# A nanobody on the helical face of a 14-3-3 protein

The surface we are looking at is mostly helical, with exposed leucines and a tryptophan lying among charged and polar side chains. It belongs to tyrosine 3-monooxygenase/tryptophan 5-monooxygenase activation protein, beta polypeptide b, a 14-3-3 protein from jawed vertebrates, and we cover it with a 112-residue nanobody. Every structure and binding outcome here comes from a predictive model, and none from an experiment.

Here is the target: MDIECDLVQKAKLAEQAERYDDMAAAMKAVTEGGVELSNEERNLLSVAFKNVVGARRSSWRVISSIEQKTEGNEKKQQMAREYREKIETELQDICNDVLVSALLSLHLLNLL

And here is our starting nanobody: EVQLVESGGGLVQAGGSLRLSCVASGISLKNDPLAWYRQPPGNERDWVATITRYGIEYADSVKGRFTVSRDNAKNTLYLQMNSLEPEDTATYYCWDMLFDIWGQGTLVTVSS

Backbone model:
């Protein structure tokens, strides 16, 4: 009981501090507690997930544009491509990890 | 430029089968977390199935009747639907969770 309240409070603090990776970790731990999420908890998890993924999607778009614009500079283009691939790997890890937690709670699939 | 296009929907009698396809252009589906959703007439979009690097998960209502597969060479996600029931009537959508991209949907109508 107190453990879930503590995790929800940590998630709220992380949100206020704009530390969305910490927010997502706290809310993932709430989902692993095995109790159906309240409307507040579903919203916090949705906010955390959207921010974590959104930041990487935004970064992906920026680096993809740089990669396209550096045609003719082989070294810069190769560096941009490698960085884009790193971001893609982070996105895959985040989305797969959150999706597994969401399958344990069907409510998150409907929120996305 | 980036698109997901569903096809294979149509009218089918109860007990029949259909195979839906979701073809991607502008992106690769390889290793992406992908999902099928459906929207029954006049209702909200419901989760059907998800494929990730951890495996495939199905909604209870379709388990044993529907099968998801991915053909990376054709950049295509499939949904094999067997033993169709009237309640399976819906517009079916594919979703790439990595990039938050949806197809336009394909209508499946199951008659009595």
């Amino acid at each position: 009981m107190d453990i879930e309240c503590d995790l929800v409070q940590k998630a709220k603090l992380a949100e206020q501090a704009e530390r969305y990776d910490d927010m997502a970790a706290a809310m993932k731990a709430v989902t692993e507690g095995g109790v159906e999420l309240s409307n507040e908890e579903r919203n916090l998890l949705s906010v955390a997930f959207k921010n974590v993924v959104g930041a990487r999607r935004s970064s992906w778009r920026v680096i993809s544009s740089i990669e396209q614009k550096t045609e003719g500079n082989e070294k810069k283009q190769q560096m941009a491509r490698e960085y884009r691939e790193k971001i893609e790997t982070e996105l895959q890890d985040i989305c797969n990890d959150v999706l597994v937690s969401a399958l344990l709670s069907l409510h998150l699939l409907n929120l996305l | 430029e980036v698109q997901l296009v569903e096809s294979g929907g149509g009218l089918v009698q109860a007990g029949g089968s259909l195979r839906l396809s979701c073809v991607a252009s502008g992106i690769s589906l390889k290793n992406d977390p992908l999902a099928w959703y459906r929207q029954p007439p006049g209702n909200e979009r419901d989760w059907v199935a998800t494929i990730t690097r951890y495996g495939i998960e199905y909604a209870d209502s379709v388990k044993g009747r529907f099968t998801v597969s991915r053909d990376n060479a054709k950049n295509t996600l499939y949904l094999q639907m067997n033993s169709l029931e009237p309640e399976d009537t819906a517009t079916y959508y594919c979703w790439d969770m990595l990039f938050d991209i949806w197809g336009q949907g394909t209508l499946v109508t199951v008659s009595s």

Numbering is sequential along each chain, with no antibody scheme. The binder's CDR3 meets the target around Arg57, Trp60 and Leu91, while CDR1 touches target Leu99 and CDR2 follows the target from Asp93 to Leu103. Each mutant is made from the best design so far, which I'll call the incumbent.

## L98D

We begin in CDR3 with L98D, which is strongly disfavored by the calculation. Binder Leu98 rests against target Leu91, Gln92 and Cys95, and its backbone hydrogen-bonds to Arg57. With aspartate, the nanobody cannot be placed reliably, probably because burying a charge in this partly greasy patch is costly.

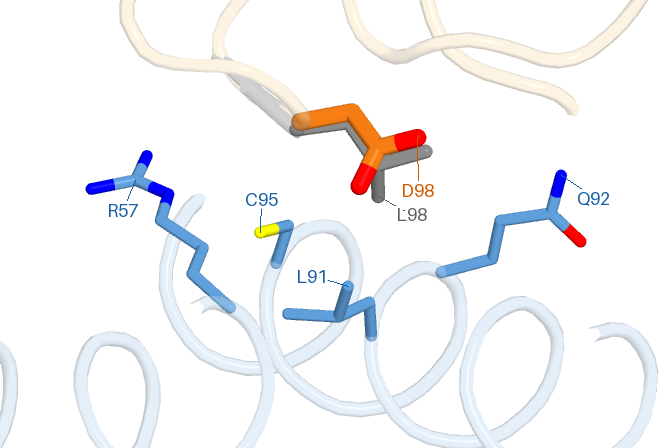
L98D, overlaid on the earlier pose, with the old side chain gray, the new one orange, and target Arg57, Leu91, Gln92 and Cys95 blue. Only one of the repeated predictions is pictured each time, with dashes for its possible hydrogen bonds; the discussion ignores those that don't recur across predictions.

## F99E/D100W

Next door, F99E/D100W comes out behind in the prediction. In the incumbent, Phe99 lies against target Trp60 and Asp100 against target Arg57. The mutant effectively swaps the order of aromatic and acid, perhaps mismatching both, but its pose is too uncertain to tell.

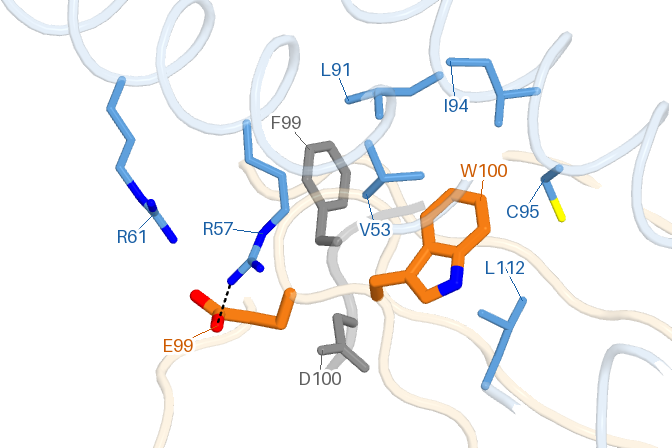
F99E/D100W, with target residues including Arg57, Arg61 and Leu91.

## N31H/L98E

For N31H/L98E, the predicted effect is negative. Binder Asn31 only grazes target Gln92 and Asn96, whereas Leu98 is well seated. No dependable pose emerges. An acid at 98 is again a suspect, though we cannot clear the histidine.

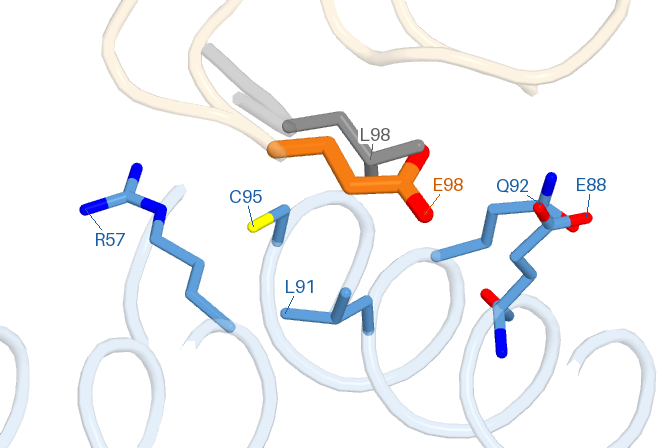
L98E beside target Arg57, Glu88, Leu91, Gln92 and Cys95.

## F99I/D100P

F99I/D100P is predicted to destabilize the complex. Isoleucine stays hydrophobic but offers target Trp60 no ring, while proline removes the acid beside target Arg57 and constrains the loop. Either could matter, and the mutant's contacts remain unresolved.

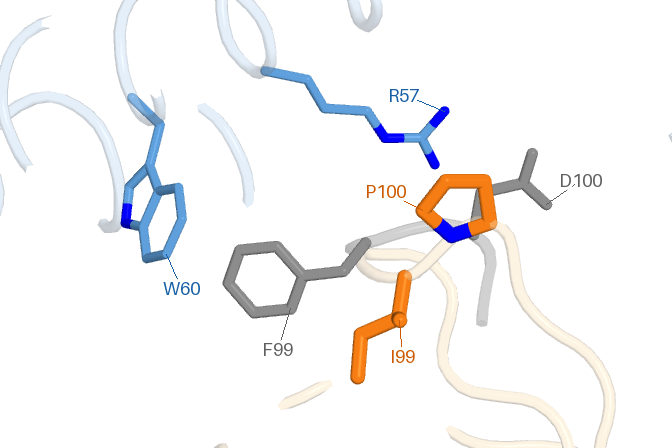
F99I/D100P, overlaid on the earlier pose, with target Arg57 and Trp60.

## T52H/L98Y

The calculation disfavors T52H/L98Y. Binder Thr52 sits against target Leu99, and binder Leu98 against the patch around Leu91. Both become bulkier rings, so crowding is plausible, but we have no trustworthy pose in which to check.

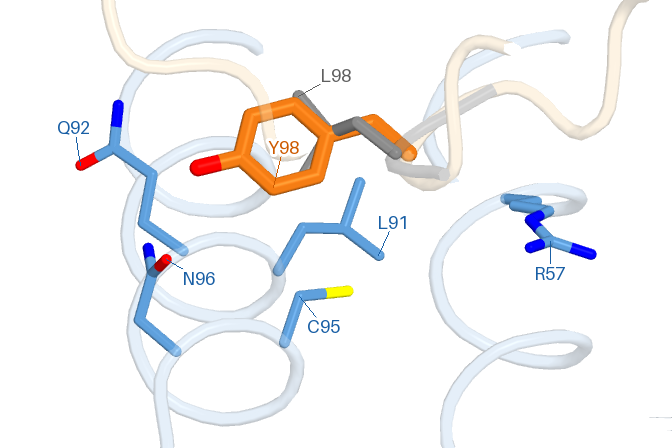
L98Y among target Arg57, Leu91, Gln92, Cys95 and Asn96.

## D32S

Now to CDR1, where D32S is predicted to be beneficial. Asp32 only brushes target Gln92, and serine makes no lasting contact. Elsewhere, binder Phe99 picks up target Leu91, while binder Asp100 slips off Arg57. The benefit may therefore be indirect, through the way the loops settle. This mutant becomes the incumbent.

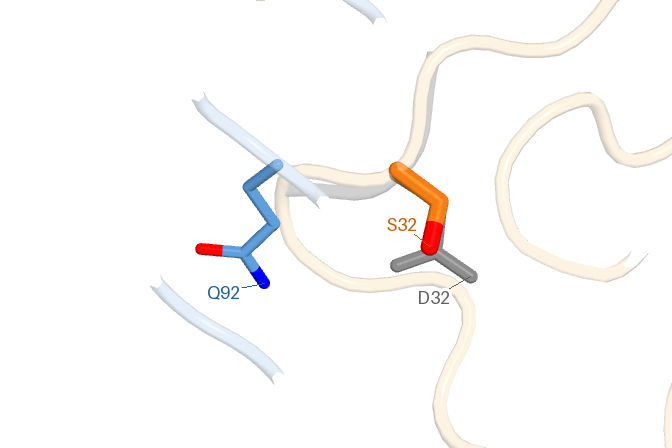
D32S near target Gln92.

## F99D

F99D falls far behind in the prediction. Binder Phe99 now touches both Trp60 and Leu91 of the target, and with aspartate the model finds no convincing arrangement. Because this mutation comes alone, it is direct evidence for the phenylalanine, presumably as cover for those nonpolar side chains.

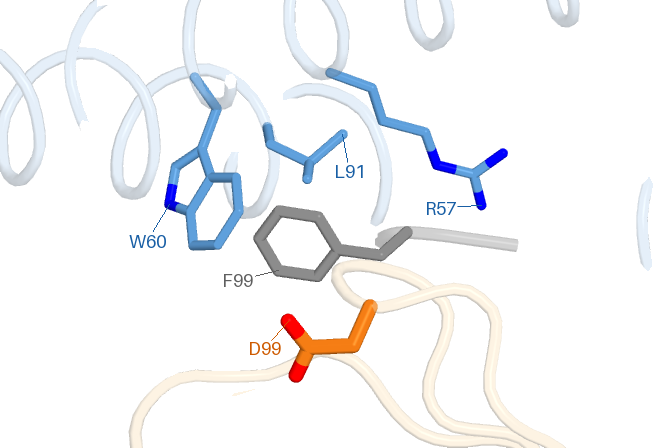
F99D with target Arg57, Trp60 and Leu91.

## T52S

In CDR2, T52S comes out ahead in the prediction, and we carry it forward. Threonine leans on target Leu99, whereas serine, a methyl group smaller, just skims Leu99 and Asn96. Lighter contact does not itself explain a gain, though a small residue may let the loop fit more comfortably.

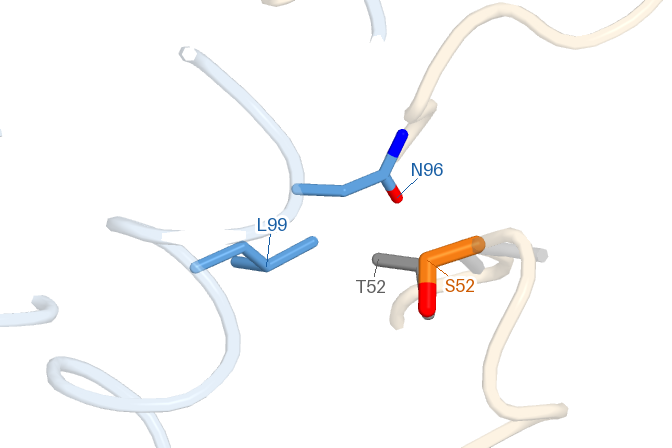
T52S beside target Asn96 and Leu99.

## G55Q/L98T

G55Q/L98T is favored by the calculation, and both mutations join the incumbent. Where glycine had no steady partner, Gln55 hydrogen-bonds to the backbone of target Leu99. Binder Thr98 keeps the backbone bond to target Arg57 and the contact with Leu91, but gives up Gln92 and Cys95.

CDR1 also engages more closely: Asn31 meets target Gln92 and makes a backbone hydrogen bond with Asn96, which binder Pro33 now touches too. Binder Phe99 loses target Leu91. We cannot divide the credit between the mutations.

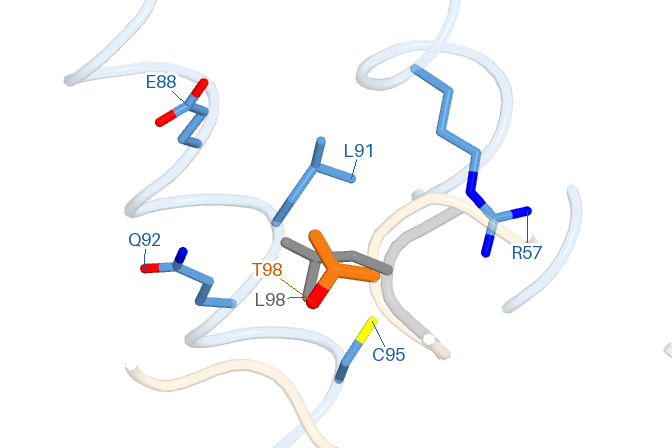
L98T with target Arg57, Glu88, Leu91, Gln92 and Cys95.

## K30H

K30H is predicted to be neutral, so the incumbent stays. This position hydrogen-bonds to target Gln92 through the backbone, which may be why either side chain serves. Binder Gln55 loses its bond to target Leu99 at no evident net cost.

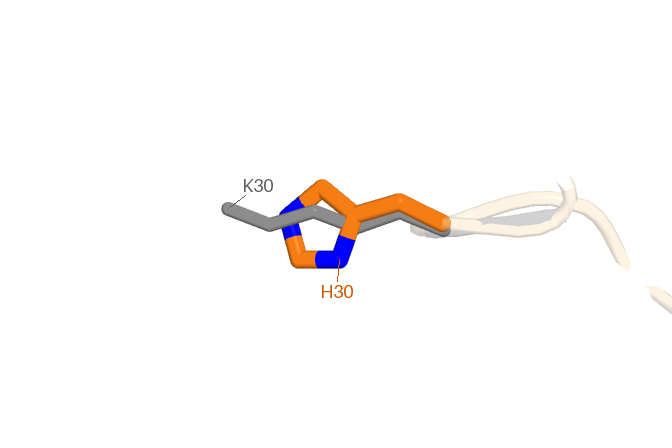
K30H, with no target residue close enough to draw.

## T50L/R53L

With T50L/R53L, the prediction is essentially unchanged, and neither mutation is kept. Binder position 50 trades target Leu106 for Leu99. Leu53 gives up the arginine's salt bridge to target Asp93 but retains the packing and backbone bond with Asn96, and binder Asp100 regains target Arg57. The salt bridge is either dispensable or compensated for.

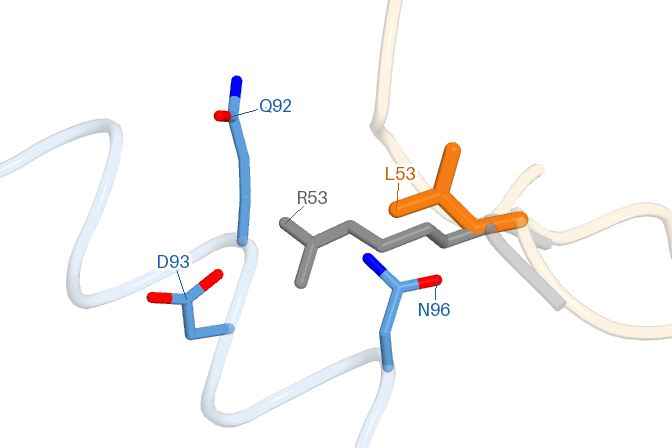
R53L near target Gln92, Asp93 and Asn96.

## S28K

S28K comes out level in the prediction and is not carried forward. Neither serine nor lysine holds a contact with the target, so the added charge probably just faces solvent.

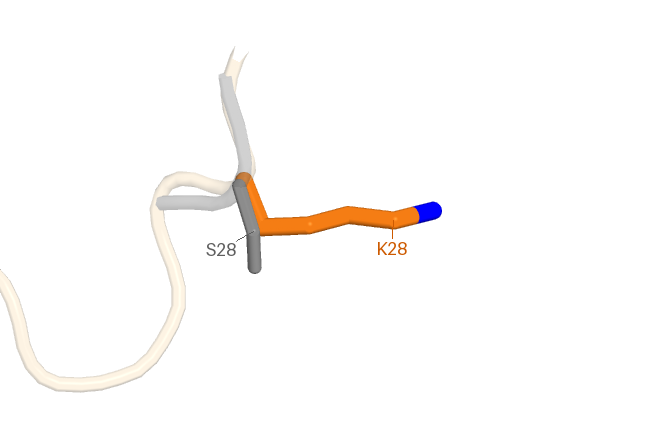
S28K, with no target residue within drawing range.

## N31S/P33Y

N31S/P33Y is predicted to be strongly deleterious. Ser31 keeps the backbone bond to target Asn96 but loses Gln92. Binder Pro33 nestles against target Cys95, Asn96 and Leu99, whereas tyrosine reaches Cys95 and Val100.

The neighbors rearrange as well: binder Met97 shifts from target Leu99 to Val100, binder Tyr54 loses Val100, and binder Gln55 loses its hydrogen bond. That suggests a large ring wedging into a close fit, although the serine may contribute.

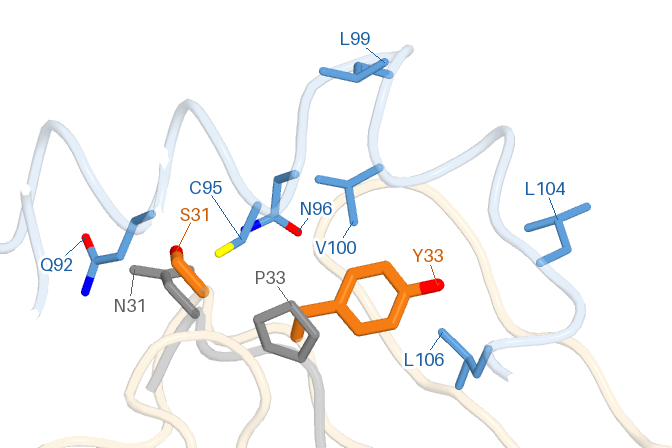
N31S/P33Y with target residues including Gln92, Cys95, Asn96, Leu99 and Val100.

## D100M

The predicted effect of D100M is negative. Methionine lies more fully against target Arg57 than aspartate does, binder Phe99 moves from target Glu88 to Arg57, and binder Val2 reaches target Trp60. The hydrogen bond from binder Gln55 disappears. Extra packing is evidently not enough, and perhaps an acid simply suits the neighborhood of that arginine.

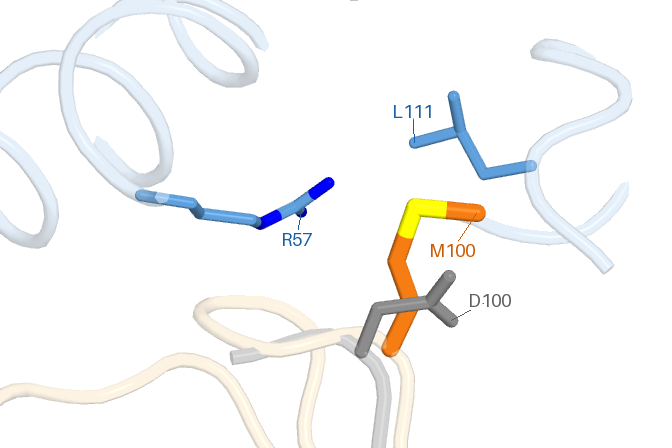
D100M with target Arg57 and Leu111.

## K30H/W95H

K30H/W95H is predicted to stabilize the complex and becomes the incumbent. His30 preserves the backbone bond to target Gln92. Binder Trp95, which touched target Leu112 at the start, has no stable contact by now, and neither does His95. Elsewhere, binder Trp47 and Thr50 gain target Leu103, binder Arg53 settles against Asp93, and binder Gln55 loses its bond to Leu99.

Remember that K30H alone is neutral in this same background. That points to W95H, by itself or together with His30, probably acting indirectly.

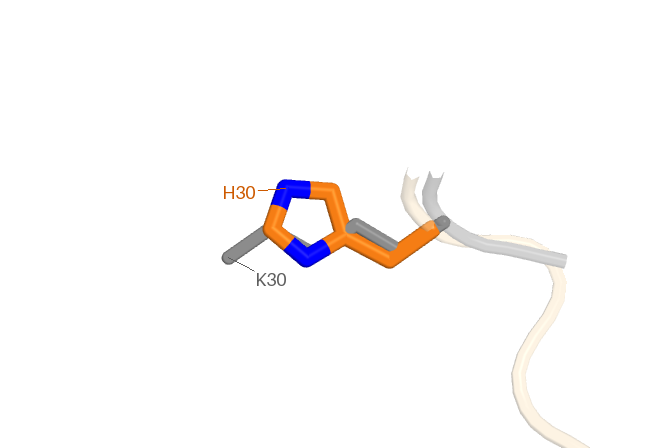
K30H, without any target residue near enough to show.

## P33F

P33F is heavily disfavored by the calculation. Phenylalanine keeps target Cys95 and Leu99 but exchanges Asn96 for Leu109. CDR3 gains contacts, yet binder Tyr54 loses its hydrogen bond to target Asp97, and binder Trp47 and Gln55 both leave Leu103. As with tyrosine, an aromatic ring in place of the compact proline seems to disturb the surrounding fit.

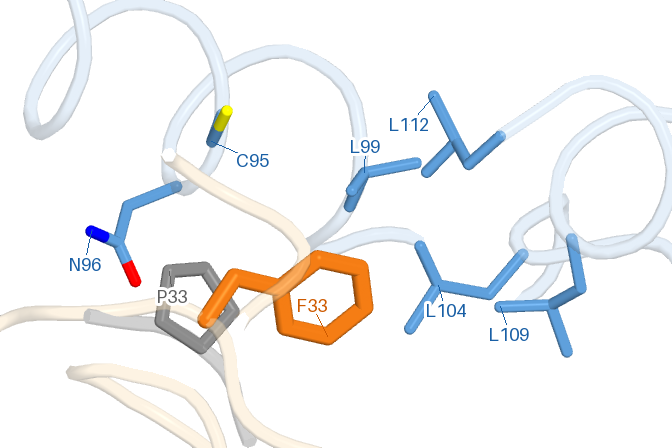
P33F with target residues including Cys95, Asn96, Leu99 and Leu109.

## S32P

For S32P, the predicted effect is large and negative. Serine scarcely reaches target Gln92, while the proline mutant gains a backbone hydrogen bond with Asn96, and binder Phe99 recovers Leu91. However, binder Ile27, Thr50 and Arg53 lose their packing against target Trp60, Leu103 and Asp93, respectively. Proline may force CDR1 into a less suitable shape.

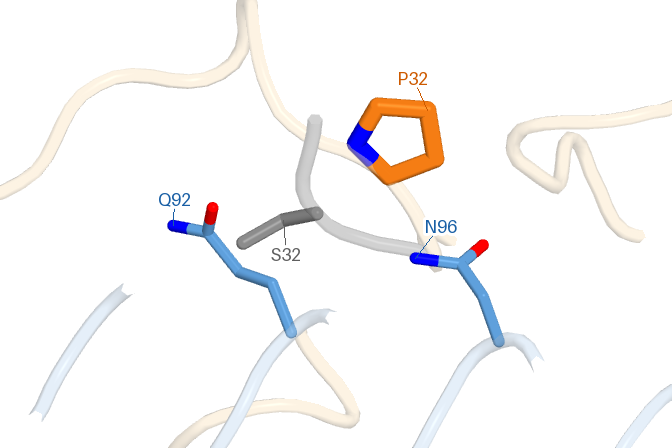
S32P beside target Gln92 and Asn96.

## T98I/F99N

T98I/F99N is predicted to destabilize the complex severely. The incumbent uses Thr98 to hold target Arg57 and Leu91, and Phe99 to cover Trp60. The mutant has no reliable placement. Losing the ring is a likely cause, given F99D, but isoleucine at 98 is untested alone.

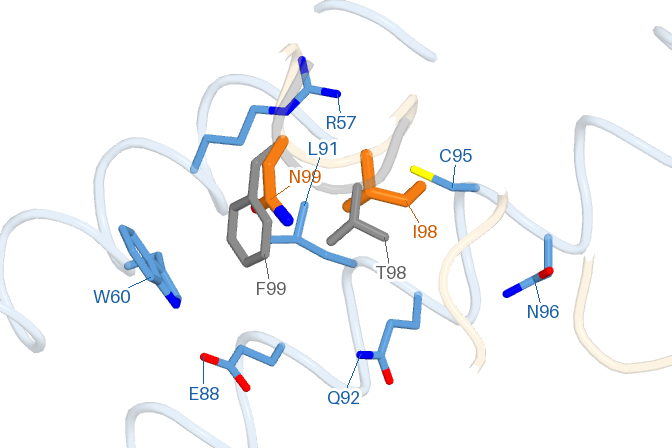
T98I/F99N, overlaid on the earlier pose, with target residues including Arg57, Trp60 and Leu91.

## Y54T/E57L

Y54T/E57L comes out behind in the prediction. Binder Tyr54 lies across target Asn96 and Val100 and hydrogen-bonds to Asp97, whereas threonine only grazes Val100. Binder Leu57 keeps the glutamate's contact with target Leu103, but binder Trp47 and Thr50 lose theirs, and binder Arg53 loosens against Asp93. The missing tyrosine is a plausible explanation, though the mutations are not separated.

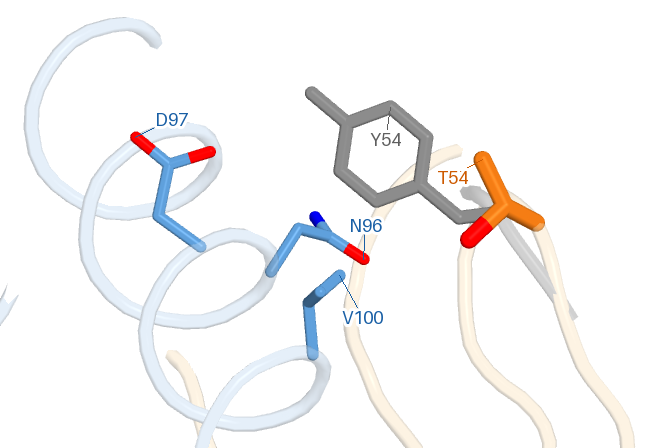
Y54T with target Asn96, Asp97 and Val100.

## What this target wants from a binder

Our best design combines K30H/D32S/T52S/G55Q/W95H/L98T. It comes out far ahead of the start in the prediction, with a confidently modelled interface.

Here is its sequence: EVQLVESGGGLVQAGGSLRLSCVASGISLHNSPLAWYRQPPGNERDWVATISRYQIEYADSVKGRFTVSRDNAKNTLYLQMNSLEPEDTATYYCHDMTFDIWGQGTLVTVSS

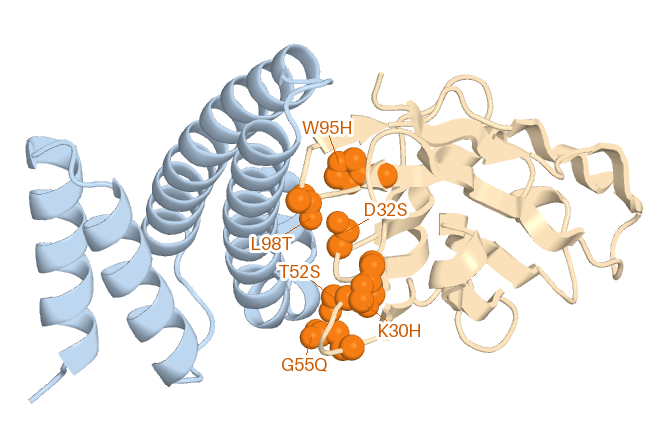
The whole final complex, with the target pale blue, the binder pale orange, and side chains that differ from the start as orange spheres.

So what should you take away? In CDR3, the predictions favor phenylalanine at 99 against target Trp60, and a modest, uncharged residue at 98 against Leu91. Binder Met97, never mutated here, covers target Phe49, Cys95 and Leu99, and the backbone at 97 and 98 bonds to target Arg57. At binder position 100, aspartate is preferred to methionine.

In CDR1, they favor compact Pro33 against target Cys95, Asn96 and Leu99, with serine just before it, while binder positions 30 and 31 supply backbone hydrogen bonds. In CDR2, the favored design has a small serine at 52 and a tyrosine at 54 long enough to reach target Asp97. Binder Arg53 pairs with target Asp93 but appears replaceable, and binder Trp47, Thr50, Gln55 and Glu57 gather around target Leu103.

The predictions argue against acids at binder positions 98 and 99, aromatic rings at 33, and proline at 32. They favor preserving the central nonpolar contacts while adjusting nearby binder positions such as 32, 52 and 95, where the preferred side chains hardly touch the target at all.